Mutating a nanobody against a UPF0033 domain protein

The chemical problem at this site was to satisfy two kinds of surface at once. The target, a UPF0033 domain-containing protein from Pasteurellaceae, presented a strand with backbone groups available for hydrogen bonding, and beside it a helix mixing greasy side chains with a charged lysine. Covering nonpolar surface generally helps binding, but a polar group stripped of its water needs a new partner.

Target sequence: MDYQLDTRNYRCPLPLLMIKKALSTLTEDDSLLVLISTETAIKDIEQLCGTLNCFCQQNEDRSFILYKRSK

Starting nanobody (VHH) sequence: EVQLVESGGGLVQPGGSLTLSCAASGFIFDVDYLAWYRQAPGKKRELVAGILLGGGILYMDSVKGRFTISRDNAKNSVYLQMNSLRAEDTAVYYCAADNLGIDDSPYWGQGTLVTVSS

The two are predicted to dock like this:
Amino acid sequence: MDYQLDTRNYRCPLPLLMIKKALSTLTEDDSLLVLISTETAIKDIEQLCGTLNCFCQQNEDRSFILYKRSK
Amino acid sequence: EVQLVESGGGLVQPGGSLTLSCAASGFIFDVDYLAWYRQAPGKKRELVAGILLGGGILYMDSVKGRFTISRDNAKNSVYLQMNSLRAEDTAVYYCAADNLGIDDSPYWGQGTLVTVSS
């Protein structure tokens, strides 16, 4: 399933916490599109994905697609 | 102990609207996740919409723009406003709540049936 999370109205650290919780509710078959504001640093999203061992790919300006890794 | 009770399900024509309600009895304090799930016959239960810590809202793509999740803390309730209903929205809808922490088991309601048929 494809899911969306809009974090653009929230300030740090809330967007990162929201992304973390959203990924915990999803499975390997799911994708998550995250919208971020200019106040959220792109490198923080990339670092979070590394910490959670998930794939992340910038989709458009200020958006990312995240997938859980199977391993 | 938290108990969740869904209501508002029923039979509706395509393009119609329903409002689902989930009343919590007991104490819902410091939850980090409130959500609606659905399960159609022969399908896996799937997340429809969720409210995350801080108020961020997570939607399944196919319902975004048609469904709205909301909560009323004073009434210990969560709602799902469903507009522009389609036959594929037919399912049993479940309310769920999760406490702070990754390993907590969620609390589930009994479910309310939504049937979208002409």
């Amino acid at each position: 399933m494809d899911y969306q999370l809009d974090t653009r109205n929230y300030r740090c650290p809330l967007p990162l916490l929201m992304i973390k919780k959203a990924l915990s509710t999803l499975t390997e078959d799911d994708s998550l599109l995250v919208l971020i504001s200019t106040e959220t640093a792109i490198k923080d999203i990339e670092q979070l994905c590394g910490t959670l061992n998930c794939f992340c790919q910038q989709n458009e300006d200020r958006s990312f697609i995240l997938y859980k890794r199977s391993k | 102990e938290v108990q969740l009770v869904e209501s508002g399900g029923g039979l509706v024509q395509p393009g119609g609207s329903l409002t689902l309600s989930c009343a919590a009895s007991g104490f819902i304090f410091d939850v980090d996740y409130l959500a609606w799930y659905r399960q159609a016959p022969g399908k896996k239960r799937e997340l429809v919409a969720g409210i995350l810590l801080g108020g961020g809202i997570l939607y399944m793509d196919s319902v975004k723009g048609r469904f709205t999740i909301s909560r009323d803390n004073a009434k210990n309730s969560v709602y799902l406003q469903m507009n522009s209903l389609r036959a594929e929205d037919t399912a049993v809808y479940y309310c769920a709540a999760d406490n702070l922490g990754i390993d907590d088991s969620p609390y589930w309601g009994q479910g309310t049936l939504v049937t979208v048929s002409s």

All structures and binding outcomes here were computed, not measured. Residues are numbered sequentially along each chain, not by an antibody scheme. Each design was made from, and compared with, the best one so far, called the template.

1. It would seem that Asp32→Asn + Leu58→Asn left predicted affinity for the target far lower. In the template, CDR1 residue Asp32 formed a salt bridge with target Lys21, and CDR2 residue Leu58 rested against target Ala22. The variant could not be placed reliably on the target. Removing a charge and making a hydrophobic contact polar could each have hurt, and this design did not separate them.

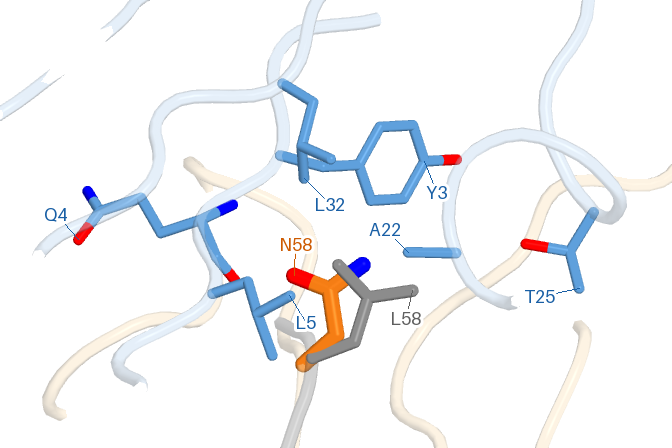
Leu58→Asn laid onto the template's pose (old side chain gray, new orange, target blue), with target Tyr3, Leu5 and Ala22. The close-ups each come from a single predicted structure, whose polar contacts are dashed; the text counts only contacts that most of the models share.

2. The thing to know about Gly54→Asp + Ile57→Thr is that it greatly weakened the predicted interaction. Both original CDR2 residues made only glancing contacts, Gly54 with target Tyr10, Leu14 and Met18, and Ile57 with target Gln4, Leu5 and Asp6. No dependable complex emerged afterward. A short carboxylate may have sat badly beside the greasy helix, but the threonine could also have been responsible.

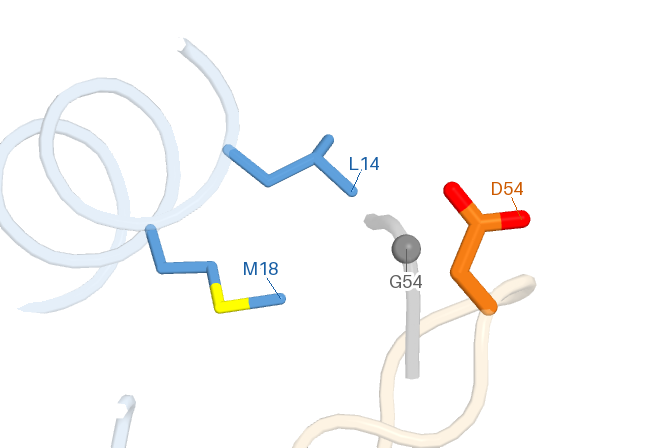
Gly54→Asp laid onto the template's pose, near target Leu14 and Met18.

3. The Leu100→Thr variant gained predicted affinity and became the template. The CDR3 leucine had made no lasting contact with the target, and threonine only grazed target Lys21. That hardly explained the gain, though a smaller, more polar residue may have suited the loop better.

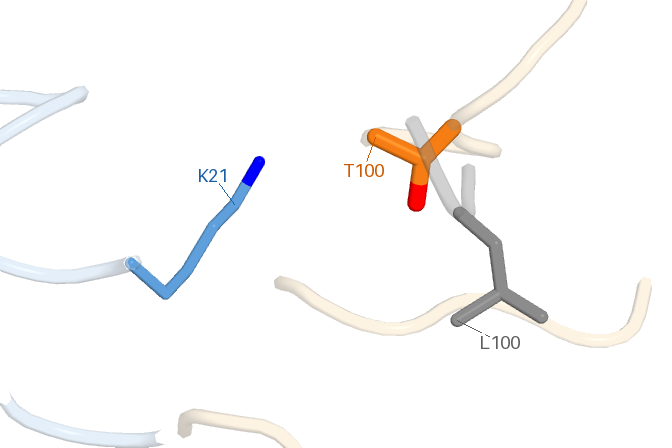
Leu100→Thr with target Lys21.

4. In the Gly101→Pro variant, modelled binding was about as strong as in the template, which was kept. Neither residue engaged the target steadily from this CDR3 position. Proline restricts the backbone, but here that apparently brought little benefit or cost.

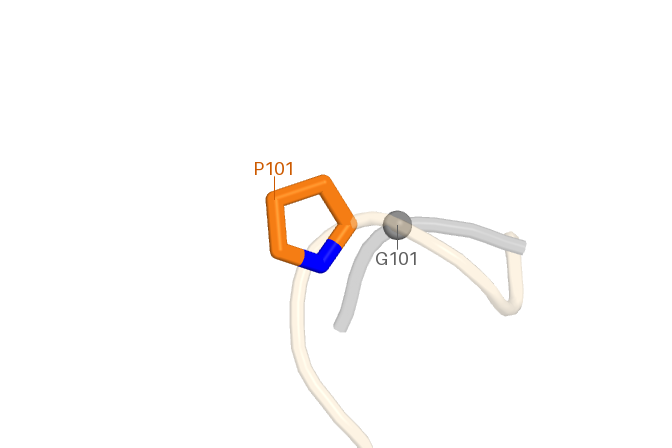
Gly101→Pro, with no target residue close enough to draw.

5. Per the model, Leu52→Phe probably impaired recognition of the target. This CDR2 leucine reached both target Leu5 on the strand and Met18, Lys21 and Ala22 on the helix, whereas phenylalanine kept only Met18 and Lys21. Binder Leu58 picked up target Leu5 and binder Asp98 pressed against target Lys21, but a salt bridge between binder Lys44 and target Asp29 disappeared. The larger, flat ring seemingly fitted this template less well than branched leucine.

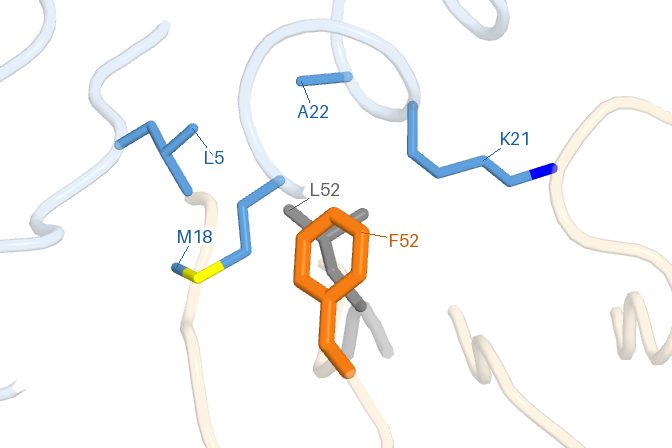
Leu52→Phe among target Leu5, Met18, Lys21 and Ala22.

6. Tyr33→Asp appeared to leave computed affinity far lower. The CDR1 tyrosine had lain against target Lys21 and Thr25. Aspartate stayed against Lys21 and formed a salt bridge with it, but lost Thr25, while binder Leu52 came away from target Leu5. Binder Asp32 and Asp98 were already near that lysine, so another carboxylate probably offered too little to replace the ring's packing.

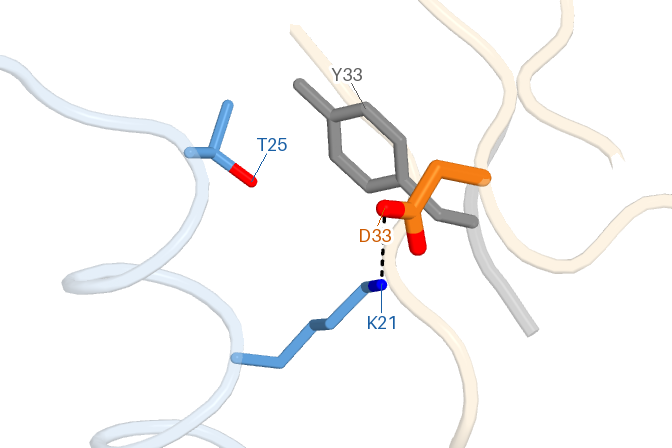
Tyr33→Asp beside target Lys21 and Thr25.

7. The main point about Leu58→Phe + Asp98→Ser is that it severely weakened the modelled interaction. Leu58 had nestled against target Tyr3 and Ala22, and CDR3 residue Asp98 had paired with the charge of target Lys21. The variant had no trustworthy bound arrangement. Crowding at position 58, loss of the salt bridge, or both could account for that.

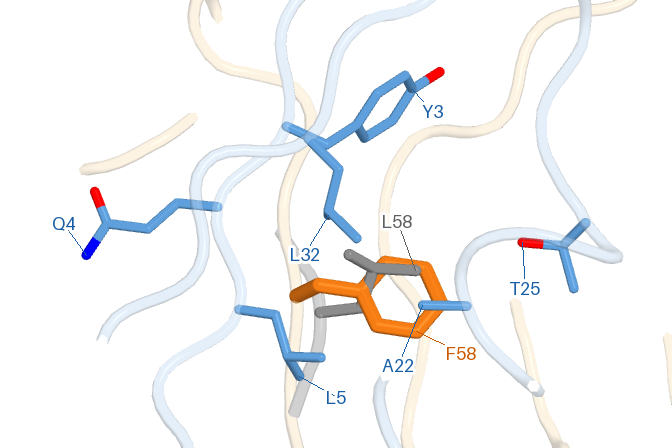
Leu58→Phe with target Tyr3, Leu5, Ala22, Thr25 and Leu32.

8. The Leu58→Asp variant lost a great deal of predicted affinity. Where leucine had covered target Tyr3 and Ala22, aspartate left the binder without a convincing position. This mutation stood alone, so position 58 itself mattered. The likely reason was the cost of pulling a charge out of water into a largely nonpolar spot. Asparagine and phenylalanine had also fared badly here, though each alongside another mutation.

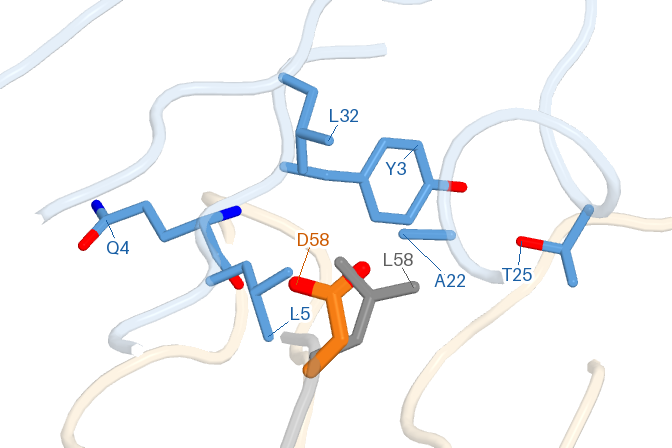
Leu58→Asp laid onto the template's pose, near target Tyr3, Leu5, Ala22 and Leu32.

9. In the Tyr33→Gln variant, predicted binding was weaker than in the template. Glutamine touched target Thr25 and hydrogen-bonded to it, but gave up the tyrosine's contact with target Lys21. As with aspartate, a new polar interaction apparently could not replace a ring broad enough to span both residues.

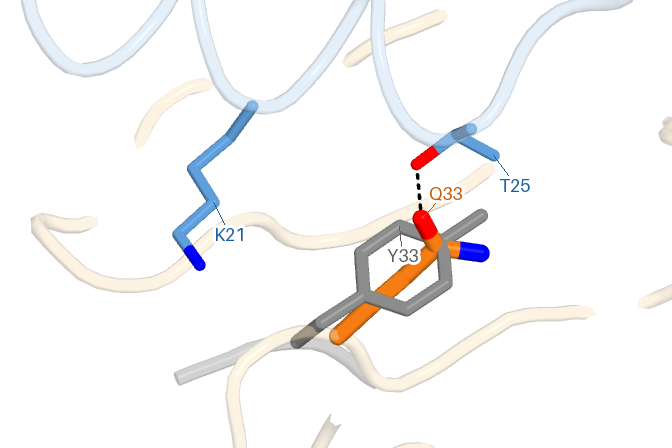
Tyr33→Gln beside target Lys21 and Thr25.

10. Per the model, Tyr33→Phe + Leu52→Phe probably made recognition of the target poorer. Phe33 preserved the tyrosine's contacts with target Lys21 and Thr25, while Phe52 again held target Met18 and Lys21 but lost Leu5 and Ala22. Since Leu52→Phe alone had also done worse on this template, it was the likelier cause.

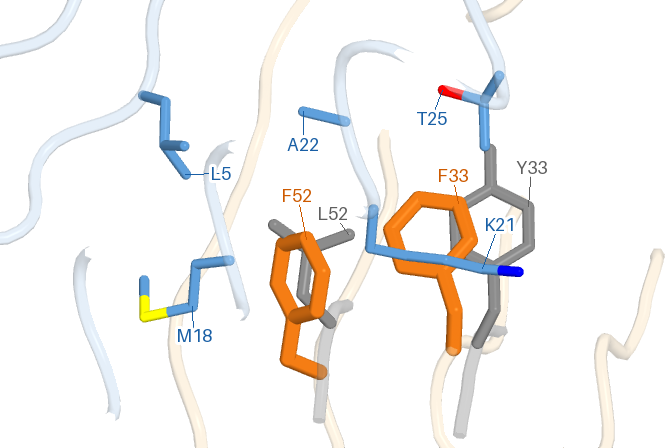
Tyr33→Phe + Leu52→Phe with target Leu5, Met18, Lys21, Ala22 and Thr25.

11. It would seem that Leu52→Asp left expected affinity far lower. Leucine had been surrounded by target Leu5, Met18, Lys21 and Ala22, and with aspartate no reliable binding geometry was found. The nearby lysine might look inviting for an acid, but much of its side chain is hydrocarbon, and the other neighbours were nonpolar. Burying a carboxylate there probably cost too much.

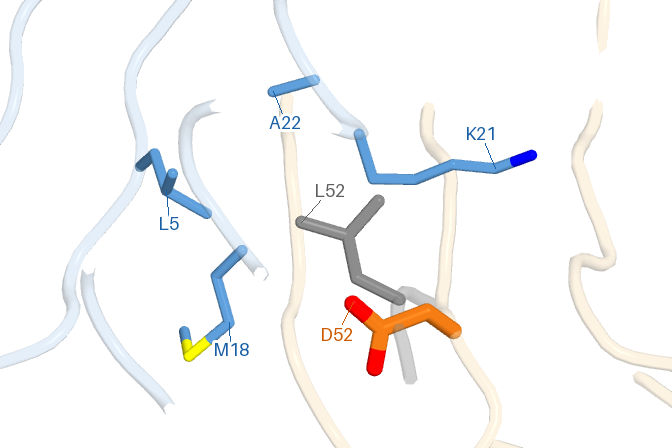
Leu52→Asp with target Leu5, Met18, Lys21 and Ala22.

12. The thing to know about Gly54→Glu + Tyr59→Ile is that it strengthened the predicted interaction, and both mutations joined Thr100 in the template. Glu54 settled against target Leu14, which glycine had only brushed. Ile59 kept the tyrosine's main-chain hydrogen bond with target Gln4, a bond that needs no particular side chain. Meanwhile binder Leu52 lost its packing against target Ala22, as did binder Asp61 against target Gln4. Glutamate is longer than the aspartate of design 2 and may have offered its methylenes while keeping its charge in water, but neither mutation was tested alone.

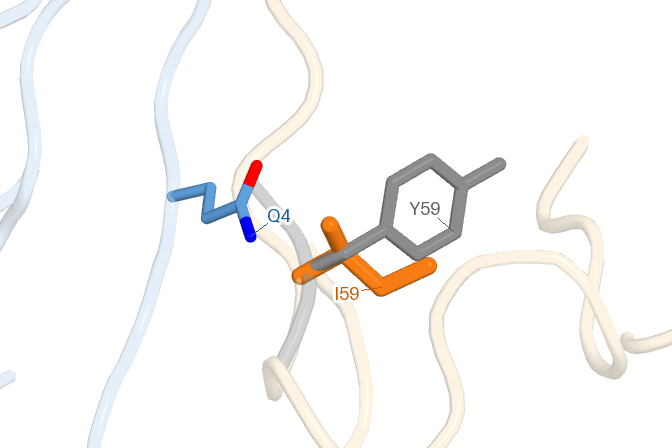
Tyr59→Ile beside target Gln4.

13. The Gly56→Ala variant gained modelled affinity and was carried forward. Glycine had only skimmed target Tyr10 and Met18, whereas alanine packed against both and made a backbone hydrogen bond to Tyr10. Its CDR2 neighbours adjusted too: Leu53 met target Met18, and Glu54 gained packing and a backbone hydrogen bond with Tyr10. Binder Gly55 lost its own bond to Tyr10, and binder Leu52 left target Lys21. The added methyl plausibly filled a small gap and helped seat the loop.

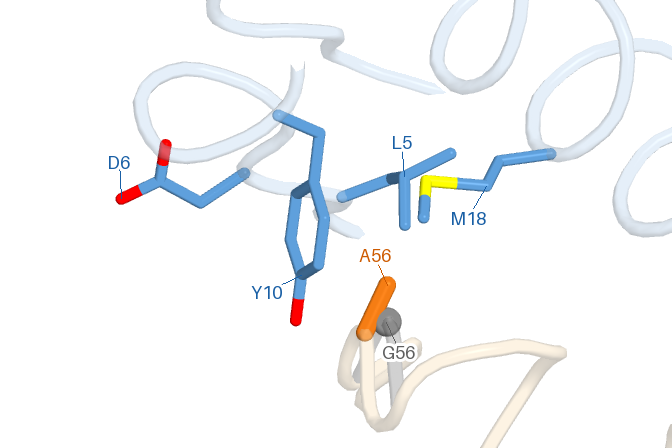
Gly56→Ala with target Leu5, Asp6, Tyr10 and Met18.

14. In the Asp104→Pro variant, computed binding was about as strong as in the template, so the mutation was not kept. Neither residue made a persistent target contact. Like position 101, this part of CDR3 seemed to tolerate proline without profiting from it.

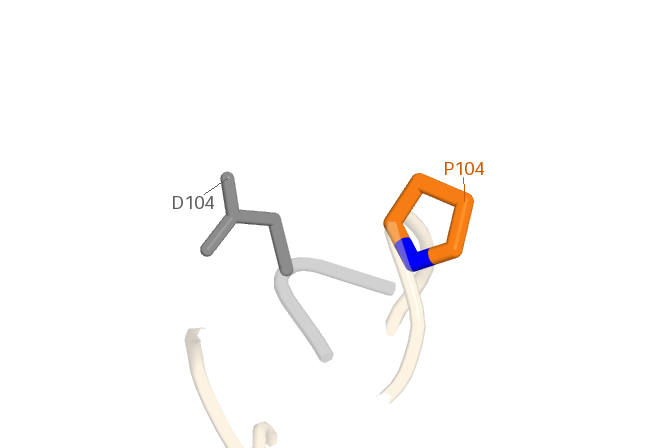
Asp104→Pro, with no target residue near enough to show.

15. Per the model, Tyr33→Phe + Leu52→Phe probably left recognition intact on the current template, which stayed in place. Phe33 held target Lys21 but lost Thr25, and Phe52 kept target Met18 while trading Leu5 for Lys21. Binder Glu54, Leu58 and Asp98 gained packing against target Met18, Leu5 and Lys21, respectively, while binder Leu53 lost target Leu17 and Met18. The same pair had hurt in design 10, so its effect evidently depended on the surrounding CDR2 sequence.

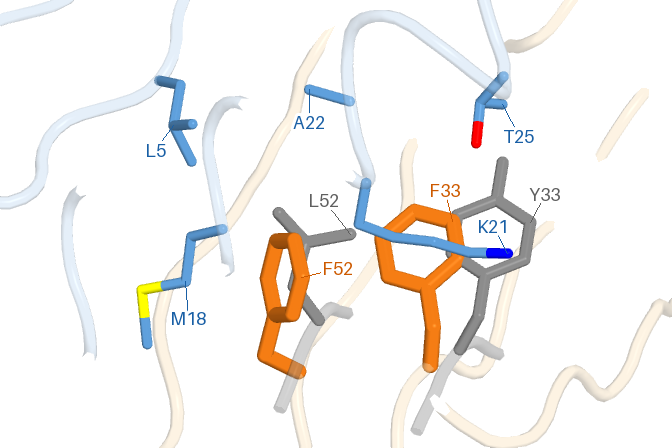
Tyr33→Phe + Leu52→Phe among target Leu5, Met18, Lys21, Ala22 and Thr25.

16. Leu52→Phe alone seemed to leave predicted affinity about where it was, and the template was unchanged. The ring again kept target Met18 and exchanged Leu5 for Lys21, with the same gains and losses elsewhere as in design 15. That suggested the hydroxyl of binder Tyr33 had mattered little there. Unlike in design 5, the template's leucine had no contact with target Ala22 to lose, which may be why phenylalanine was now tolerated.

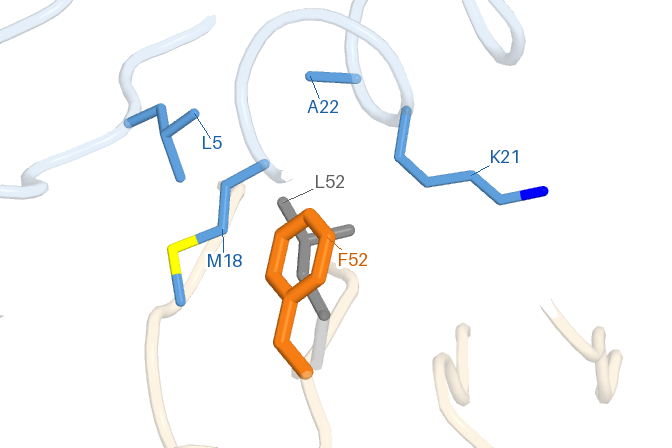
Leu52→Phe with target Leu5, Met18, Lys21 and Ala22.

The best design overall was design 13, carrying Gly54→Glu + Gly56→Ala + Tyr59→Ile + Leu100→Thr. It was predicted to bind far better than the starting nanobody, and its interface was modelled with confidence.

Final sequence: EVQLVESGGGLVQPGGSLTLSCAASGFIFDVDYLAWYRQAPGKKRELVAGILLEGAILIMDSVKGRFTISRDNAKNSVYLQMNSLRAEDTAVYYCAADNTGIDDSPYWGQGTLVTVSS

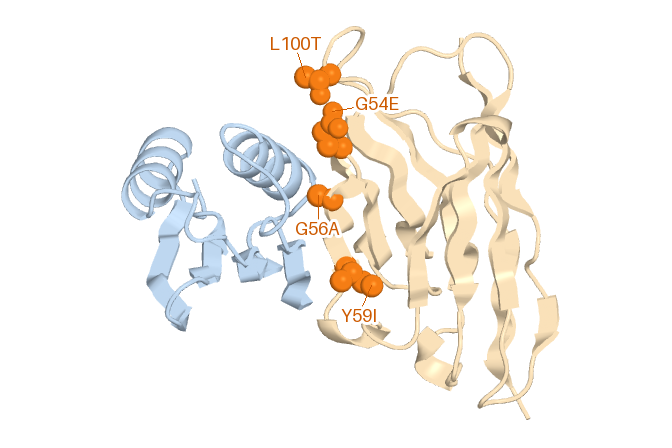
The whole final complex, with the target pale blue, the binder pale orange and side chains that differ from the start as orange spheres.

Taken together, the predictions favored a binder that held the strand and the helix at once. Along the strand, binder Ile59 and Asp61 paired backbone to backbone with target Gln4 and Asp2. The framework added more: Leu47 and Met60 lay against target Tyr3, Lys64 hydrogen-bonded to target Gln4, and Lys44 formed a salt bridge with Asp29 in a target loop. The framework was never mutated, so its side-chain preferences remained untested.

Against the helix and target Tyr10, the predictions favored well-fitted nonpolar contacts from CDR2: leucine at 58, leucine at 52 (phenylalanine matched it only in the later template) and alanine rather than glycine at 56, supported by Leu53. Glu54 and Ile59 were favored as a pair. Around target Lys21, the preferred arrangement had an aromatic ring at binder position 33, threonine rather than leucine at 100, and a salt bridge from Asp98, although that bridge's worth was never isolated.

The clearest things to avoid were aspartate at binder position 52 or 58 and a smaller polar residue at 33. At position 33, even a new salt bridge or hydrogen bond did not make up the predicted loss from removing the ring.